User: The target is an antitoxin, with this sequence: MNWQGRIVIDPDILVGKPVIKGTRLSVEFILDLLAQSWSENDILENYPGITQEDIKACLSYARDALKNERVYPLKA

The starting binder is a nanobody, numbered sequentially along its chain: QLQLVESGGGLVQAGGSMRLSCAASRNIEDIFMGWHRQAPGKQRELVAKIRDDRTSYADSVKGRFTISRDNTKNTVYLQMNSLKVEDTAVYYCAALVRNEPGMYWGQGTQVTVSS

Co-folded model of the target and the binder:
Amino acid sequence: MNWQGRIVIDPDILVGKPVIKGTRLSVEFILDLLAQSWSENDILENYPGITQEDIKACLSYARDALKNERVYPLKA
Amino acid sequence: QLQLVESGGGLVQAGGSMRLSCAASRNIEDIFMGWHRQAPGKQRELVAKIRDDRTSYADSVKGRFTISRDNTKNTVYLQMNSLKVEDTAVYYCAALVRNEPGMYWGQGTQVTVSS
């Protein structure tokens, strides 16, 4: 939804993993950093070519992916 | 482009201390450096990270572990005190380089805490 125009899938970029447009930063990588307690500020400082809205787009993309799947208990 | 080599692991009794080192193949002044660990059958988890003078720790190790660095030696340290059997894991040094799309990882060093 809010991620359109910011998240792209190109088979030539990371074998088609969703990435922030114009970068090789995958949605998965950004979510992993957030899950490891990296702050938005730490991420933006390390990757000055992206914006807060790009990070929000990663979250929105993941939320939309979850809405289209059946919910099951996760296993480690 | 970046090599990370861990050392200092081994066997230690519960309650003991151990210091891990991570030598980087280049200057680390403007790089996020960190330690992750992976216990048998578990996913890899962040333990501590450092950039400049800013540090942060996983709740499970706060007050017991200290991350530090020596920029003149391109080395990051993890001082582990009051070790518990639950701290048994392979410990990996990691780096997040500015503008690069991914983390660099070392080969890992085994830490075994016996009761």

Reply: All structures and binding outcomes here are computational, predicted from modelled interfaces rather than measured.

User: What does L96H do?

Reply: L96H is expected to hurt badly. Leu96, in the binder's CDR3, nestles among the target's Phe29, Leu33, Trp38, Asn46 and Tyr47. With histidine, the binder cannot be placed reliably. A polar ring probably suits this largely hydrophobic patch poorly.

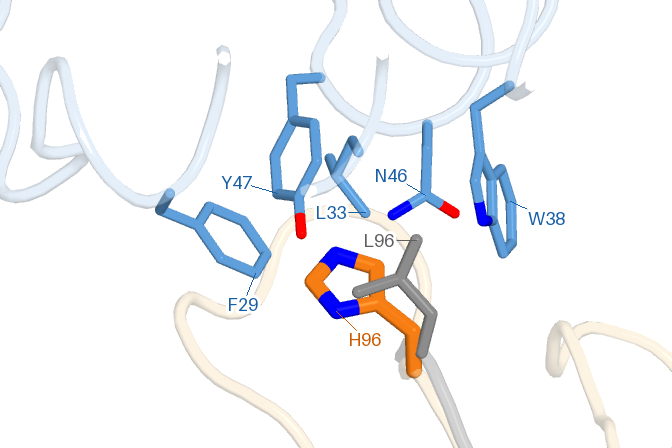
L96H laid onto the earlier pose, with the old side chain gray, the new one orange, and target Phe29, Leu33, Trp38, Asn46 and Tyr47 blue. Each close-up shows one of several predicted models, with close polar atoms joined by dashes; the text goes by what most predictions agree on, which may be fewer bonds.

User: And R51Y, in CDR2?

Reply: The calculation strongly disfavors R51Y. The binder's Arg51 lies against target Glu45, whereas the tyrosine variant has no dependable binding geometry. Putting a rigid, neutral ring in place of a flexible, positive side chain beside an acid may be the cause.

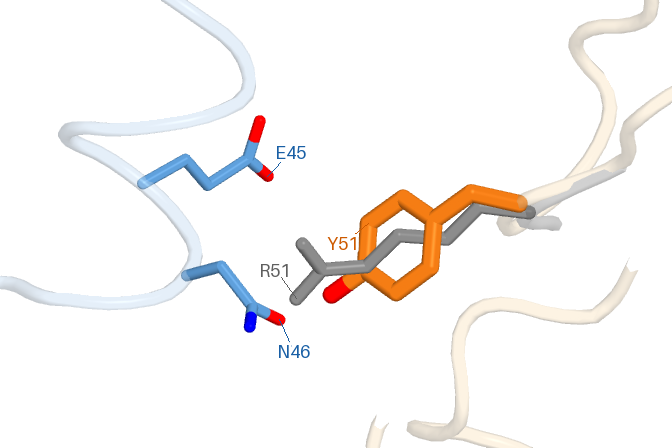
R51Y laid onto the earlier pose, with target Glu45 and Asn46.

User: How does G102I fare?

Reply: G102I is predicted to be beneficial, and this variant becomes the baseline. Glycine and isoleucine at this CDR3 position both only graze target Phe29 and Tyr47, and the binder's Leu96 loses its packing against Phe29. The contacts do not explain the gain.

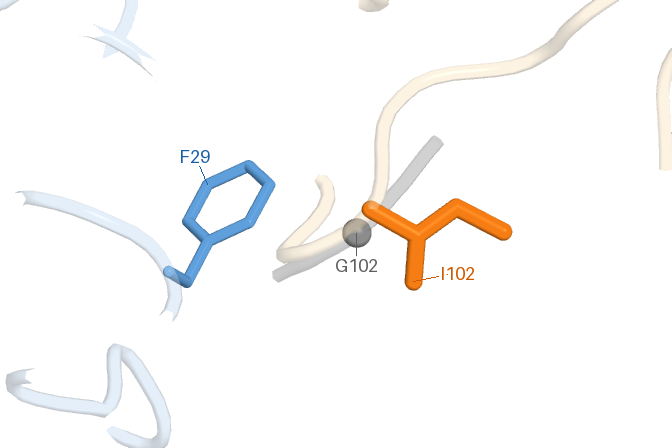
G102I with target Phe29.

User: What about V97Q?

Reply: The V97Q variant is predicted to bind more weakly than the baseline. This CDR3 residue keeps its backbone hydrogen bond to target Asn46, but the binder's framework Leu46 loses contact with target Ser37. The cost may therefore be indirect, through a shift in how the binder sits.

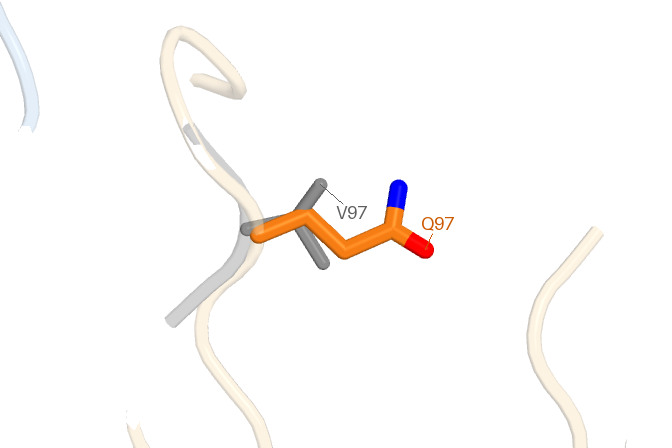
V97Q, with no target residue near enough to be drawn.

User: What happens with I102V?

Reply: I102V is predicted to be neutral, so Ile102 stays. Valine skims target Phe29 and Tyr47 just as isoleucine does, which suggests that the extra carbon matters little.

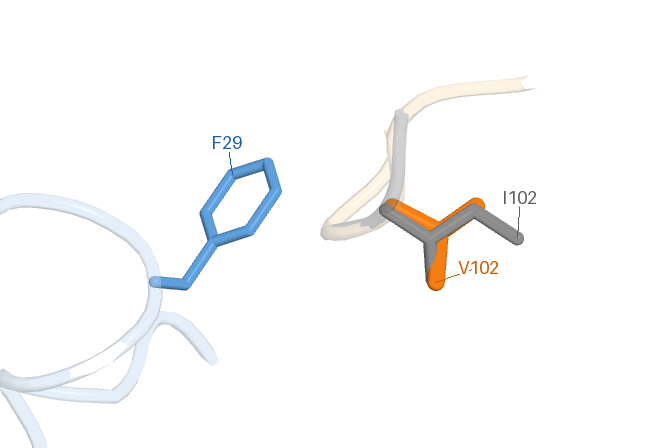
I102V with target Phe29.

User: How does L96N compare?

Reply: L96N is predicted to be highly deleterious. In the baseline, Leu96 rests against target Leu33, Trp38, Asn46 and Tyr47; with asparagine, the binder's placement is uncertain. Asparagine is close to leucine in size, so its polarity is the likelier problem.

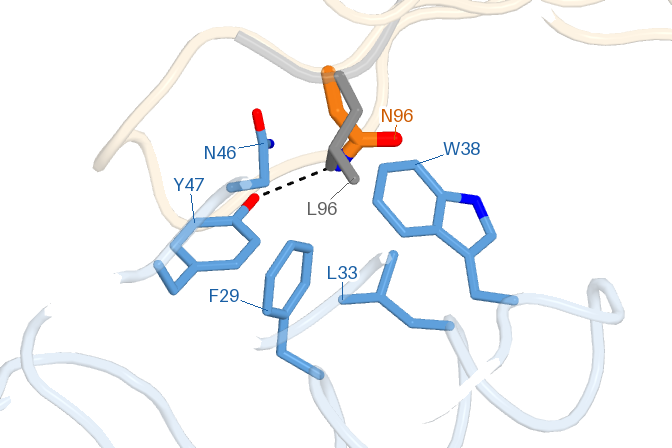
L96N with target Phe29, Leu33, Trp38, Asn46 and Tyr47.

User: And R54Y?

Reply: R54Y is expected to hurt. Arg54, in the binder's CDR2, forms a salt bridge with target Glu45, while tyrosine only brushes target Asp42. Losing the charge pair on this acidic stretch of helix plausibly accounts for the drop.

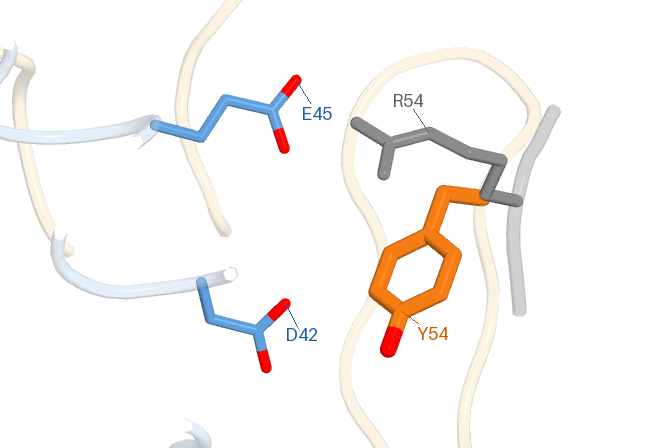
R54Y with target Asp42 and Glu45.

User: What does P101Y do in CDR3?

Reply: P101Y is disfavored by the calculation. The baseline's Pro101 makes only glancing contact with target Arg24, Leu25 and Phe29, and the tyrosine variant yields no trustworthy arrangement. Proline may matter for restraining the loop, or the larger ring may be hard to accommodate.

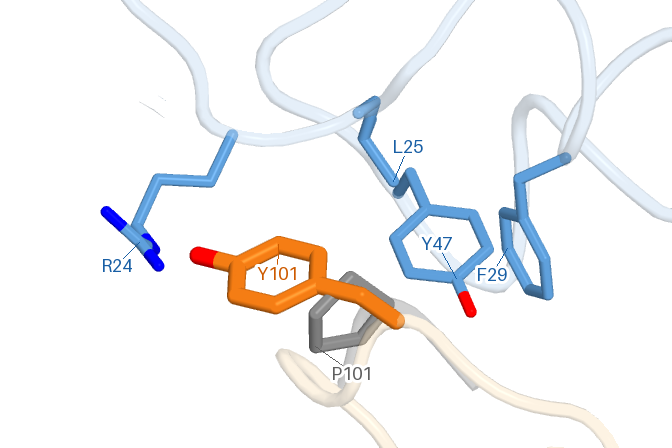
P101Y with target Arg24, Leu25, Phe29 and Tyr47.

User: What about R51Y with Ile102 in place?

Reply: R51Y is again predicted to be strongly deleterious. In this baseline, the binder's Arg51 hydrogen-bonds to target Asn46, and tyrosine once more leaves the complex poorly defined. The ring probably cannot reproduce arginine's reach and polar interactions.

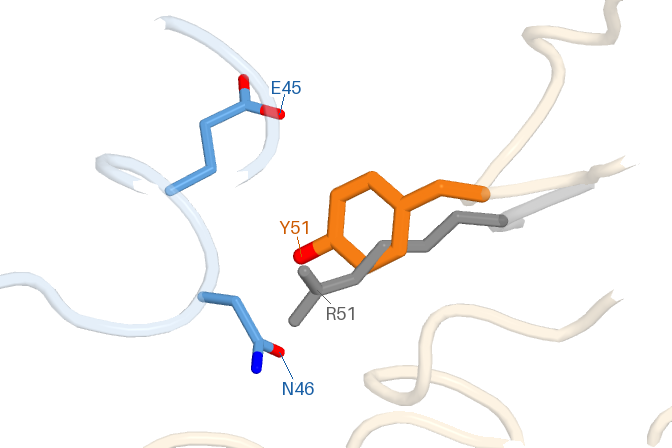
R51Y with target Glu45 and Asn46.

User: How does L96A fare?

Reply: The L96A variant is predicted to bind more weakly. Alanine is likely too short to replace leucine's contacts with target Leu33, Trp38, Asn46 and Tyr47, though no reliable structure confirms this. The penalty is smaller than with histidine or asparagine, perhaps because alanine still offers a small nonpolar side chain.

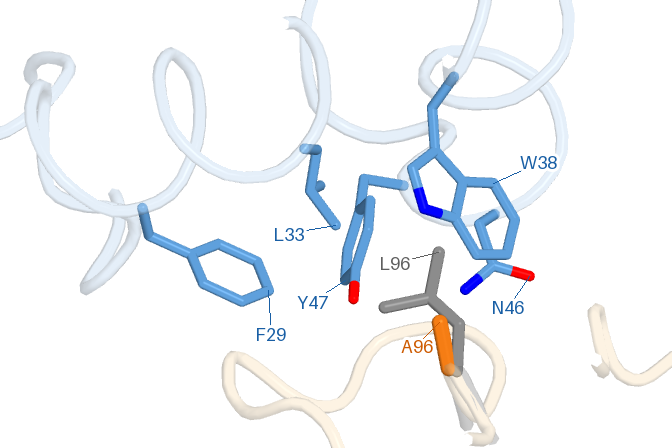
L96A with target Phe29, Leu33, Trp38, Asn46 and Tyr47.

User: And E100G?

Reply: The calculation disfavors E100G. The backbone hydrogen bond from this CDR3 position to target Tyr47 survives, so the contacts offer no explanation. One possibility is that glycine makes the loop more flexible and its bound shape costlier to adopt.

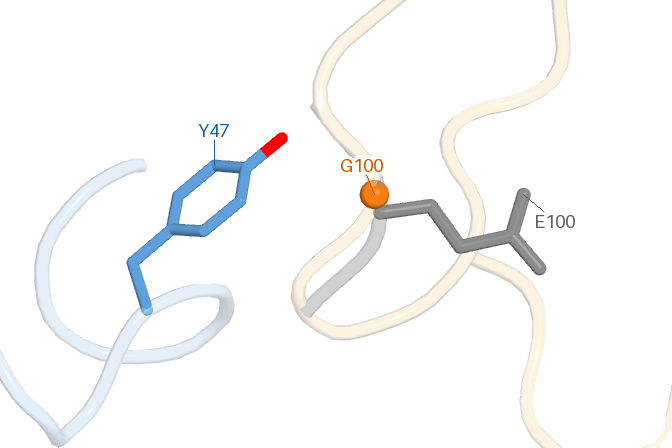
E100G with target Tyr47.

User: What happens with P101L?

Reply: P101L is expected to hurt. Leucine presses against target Arg24 and Leu25, which proline hardly reaches, but the binder's Leu96 loses its packing against target Trp38. As with tyrosine, replacing proline may disturb the loop, and new local contacts need not repay a loss elsewhere.

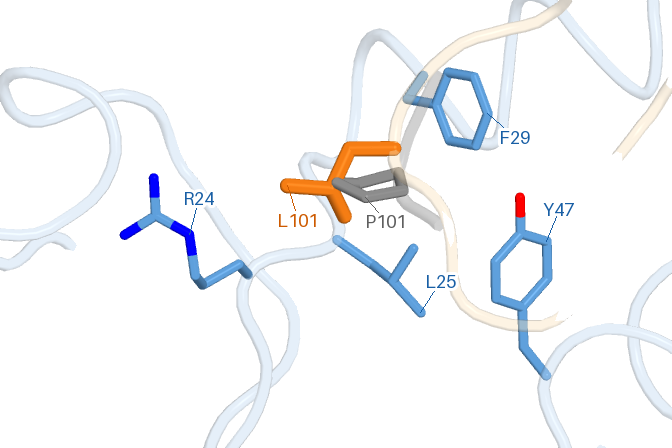
P101L with target Arg24, Leu25, Phe29 and Tyr47.

User: What about F32L, in CDR1?

Reply: The F32L variant is predicted to bind much more tightly and becomes the baseline. The binder's Phe32 contacts target Trp38, Asp42 and Asn46, and leucine retains Trp38 and Asp42.

The new interactions appear elsewhere. The binder's framework His36 gains a hydrogen bond to the backbone of target Gln36, and its Arg51 gains a salt bridge with target Glu45. Its Met103 picks up contact with target Asp32 while giving up Trp38. A smaller but still hydrophobic side chain may let the surrounding surfaces settle together.

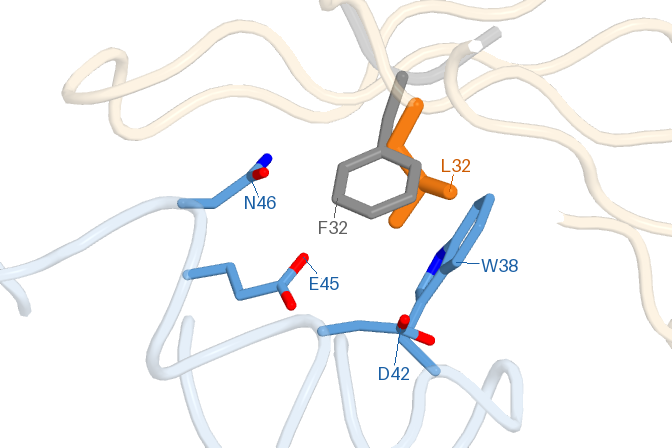
F32L with target Trp38, Asp42, Glu45 and Asn46.

User: How does R51D compare?

Reply: R51D is predicted to be deleterious. The baseline's Arg51 makes a salt bridge with target Glu45 and a hydrogen bond to target Asn46. Aspartate loses both and brings a negative charge near Glu45, where repulsion is likely. A new contact between binder Arg98 and target Pro48 apparently does not compensate.

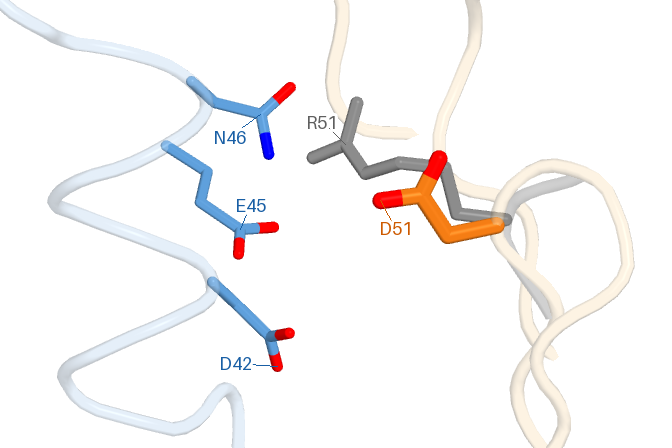
R51D with target Asp42, Glu45 and Asn46.

User: And N99G?

Reply: N99G is expected to make little difference, and the baseline keeps Asn99. This CDR3 residue hydrogen-bonds to target Asn46 through the backbones of both partners, and glycine does the same. The side chain seems dispensable.

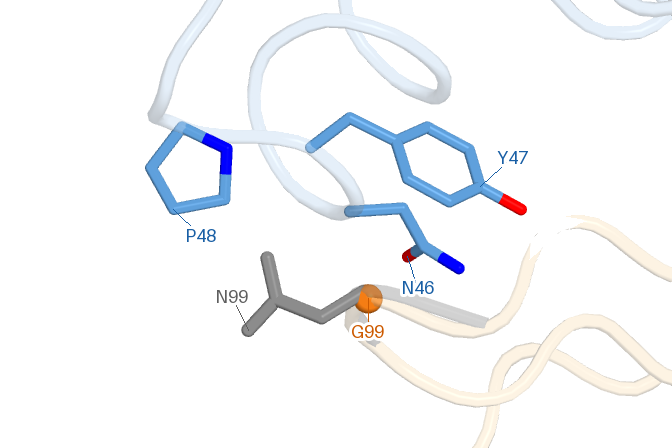
N99G with target Asn46, Tyr47 and Pro48.

User: What does L32N do?

Reply: L32N is heavily disfavored by the calculation. Asparagine still meets target Trp38 but loses leucine's contact with target Asp42, and the binder's Arg98 no longer hydrogen-bonds to the backbone of target Glu45. Being smaller than phenylalanine thus appears insufficient: the side chain probably has to be hydrophobic too.

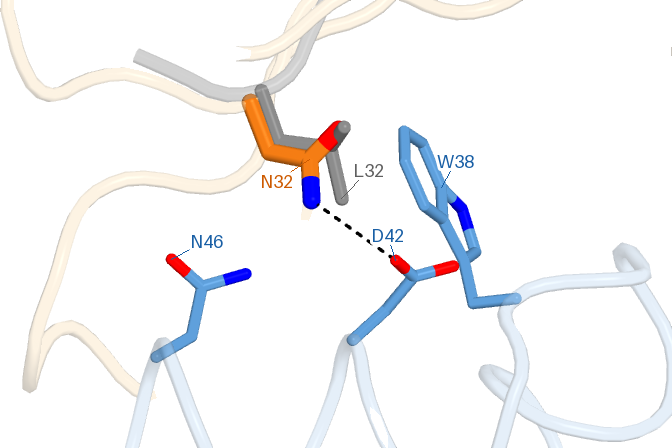
L32N with target Trp38, Asp42 and Asn46.

User: How does L96G fare?

Reply: The L96G variant is predicted to bind far more weakly. Glycine preserves the backbone hydrogen bond to target Asn46 but has no side chain to lay against target Leu33 and Trp38. The binder's His36 and Lys49 also come away from Trp38, and His36 loses its hydrogen bond to target Gln36. Although binder Met103 gains contact with Trp38, the wider losses suggest that Leu96 anchors this part of the interface.

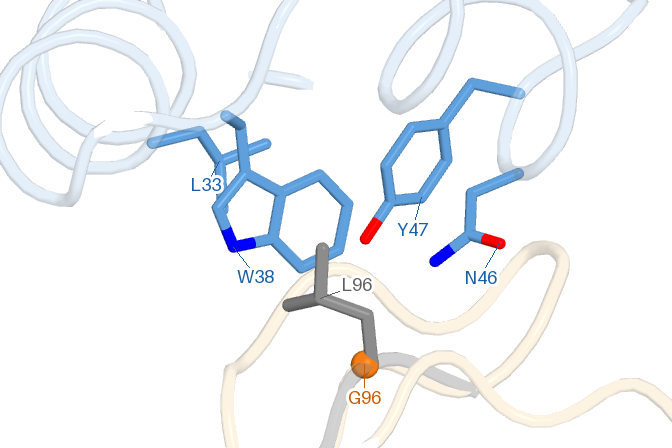
L96G with target Leu33, Trp38, Asn46 and Tyr47.

User: Which variant ranks highest overall?

Reply: F32L+G102I does, and it is predicted to bind much more tightly than the starting nanobody. Its sequence is: QLQLVESGGGLVQAGGSMRLSCAASRNIEDILMGWHRQAPGKQRELVAKIRDDRTSYADSVKGRFTISRDNTKNTVYLQMNSLKVEDTAVYYCAALVRNEPIMYWGQGTQVTVSS

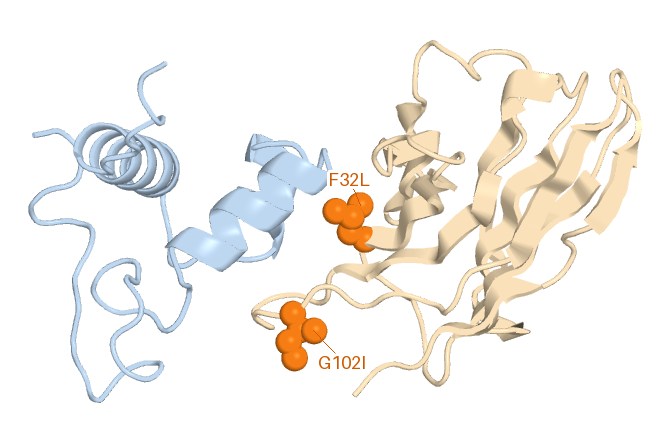
The whole final complex, with the target pale blue, the binder pale orange, and the side chains changed by F32L+G102I as orange spheres.

User: What does this target want from a binder?

Reply: The predictions favor medium-sized hydrophobic side chains around target Leu33 and Trp38. Leucine is the best residue tried at binder position 96, where polar and smaller replacements are all disfavored. It also leads at position 32, well ahead of phenylalanine and asparagine. The binder's His36, Leu46, Met103 and Trp105 extend this surface in the model, though no mutation tests them.

Facing the target's acidic Asp42 and Glu45, the predictions favor positive charge. Binder Arg51 and Arg54 both pair with Glu45, and the untested Lys49 pairs with Asp42. Tyrosine in place of either arginine, or aspartate at 51, is expected to hurt.

Along target Glu45, Asn46 and Tyr47, CDR3 makes hydrogen bonds that involve backbone atoms, so loop shape probably matters. The calculation favors keeping binder Val97, Glu100 and Pro101, accepts glycine at 99, and prefers isoleucine to glycine at 102, with valine about as good. It disfavors glutamine at 97, glycine at 100 and larger residues at 101, even when the local contacts survive or grow.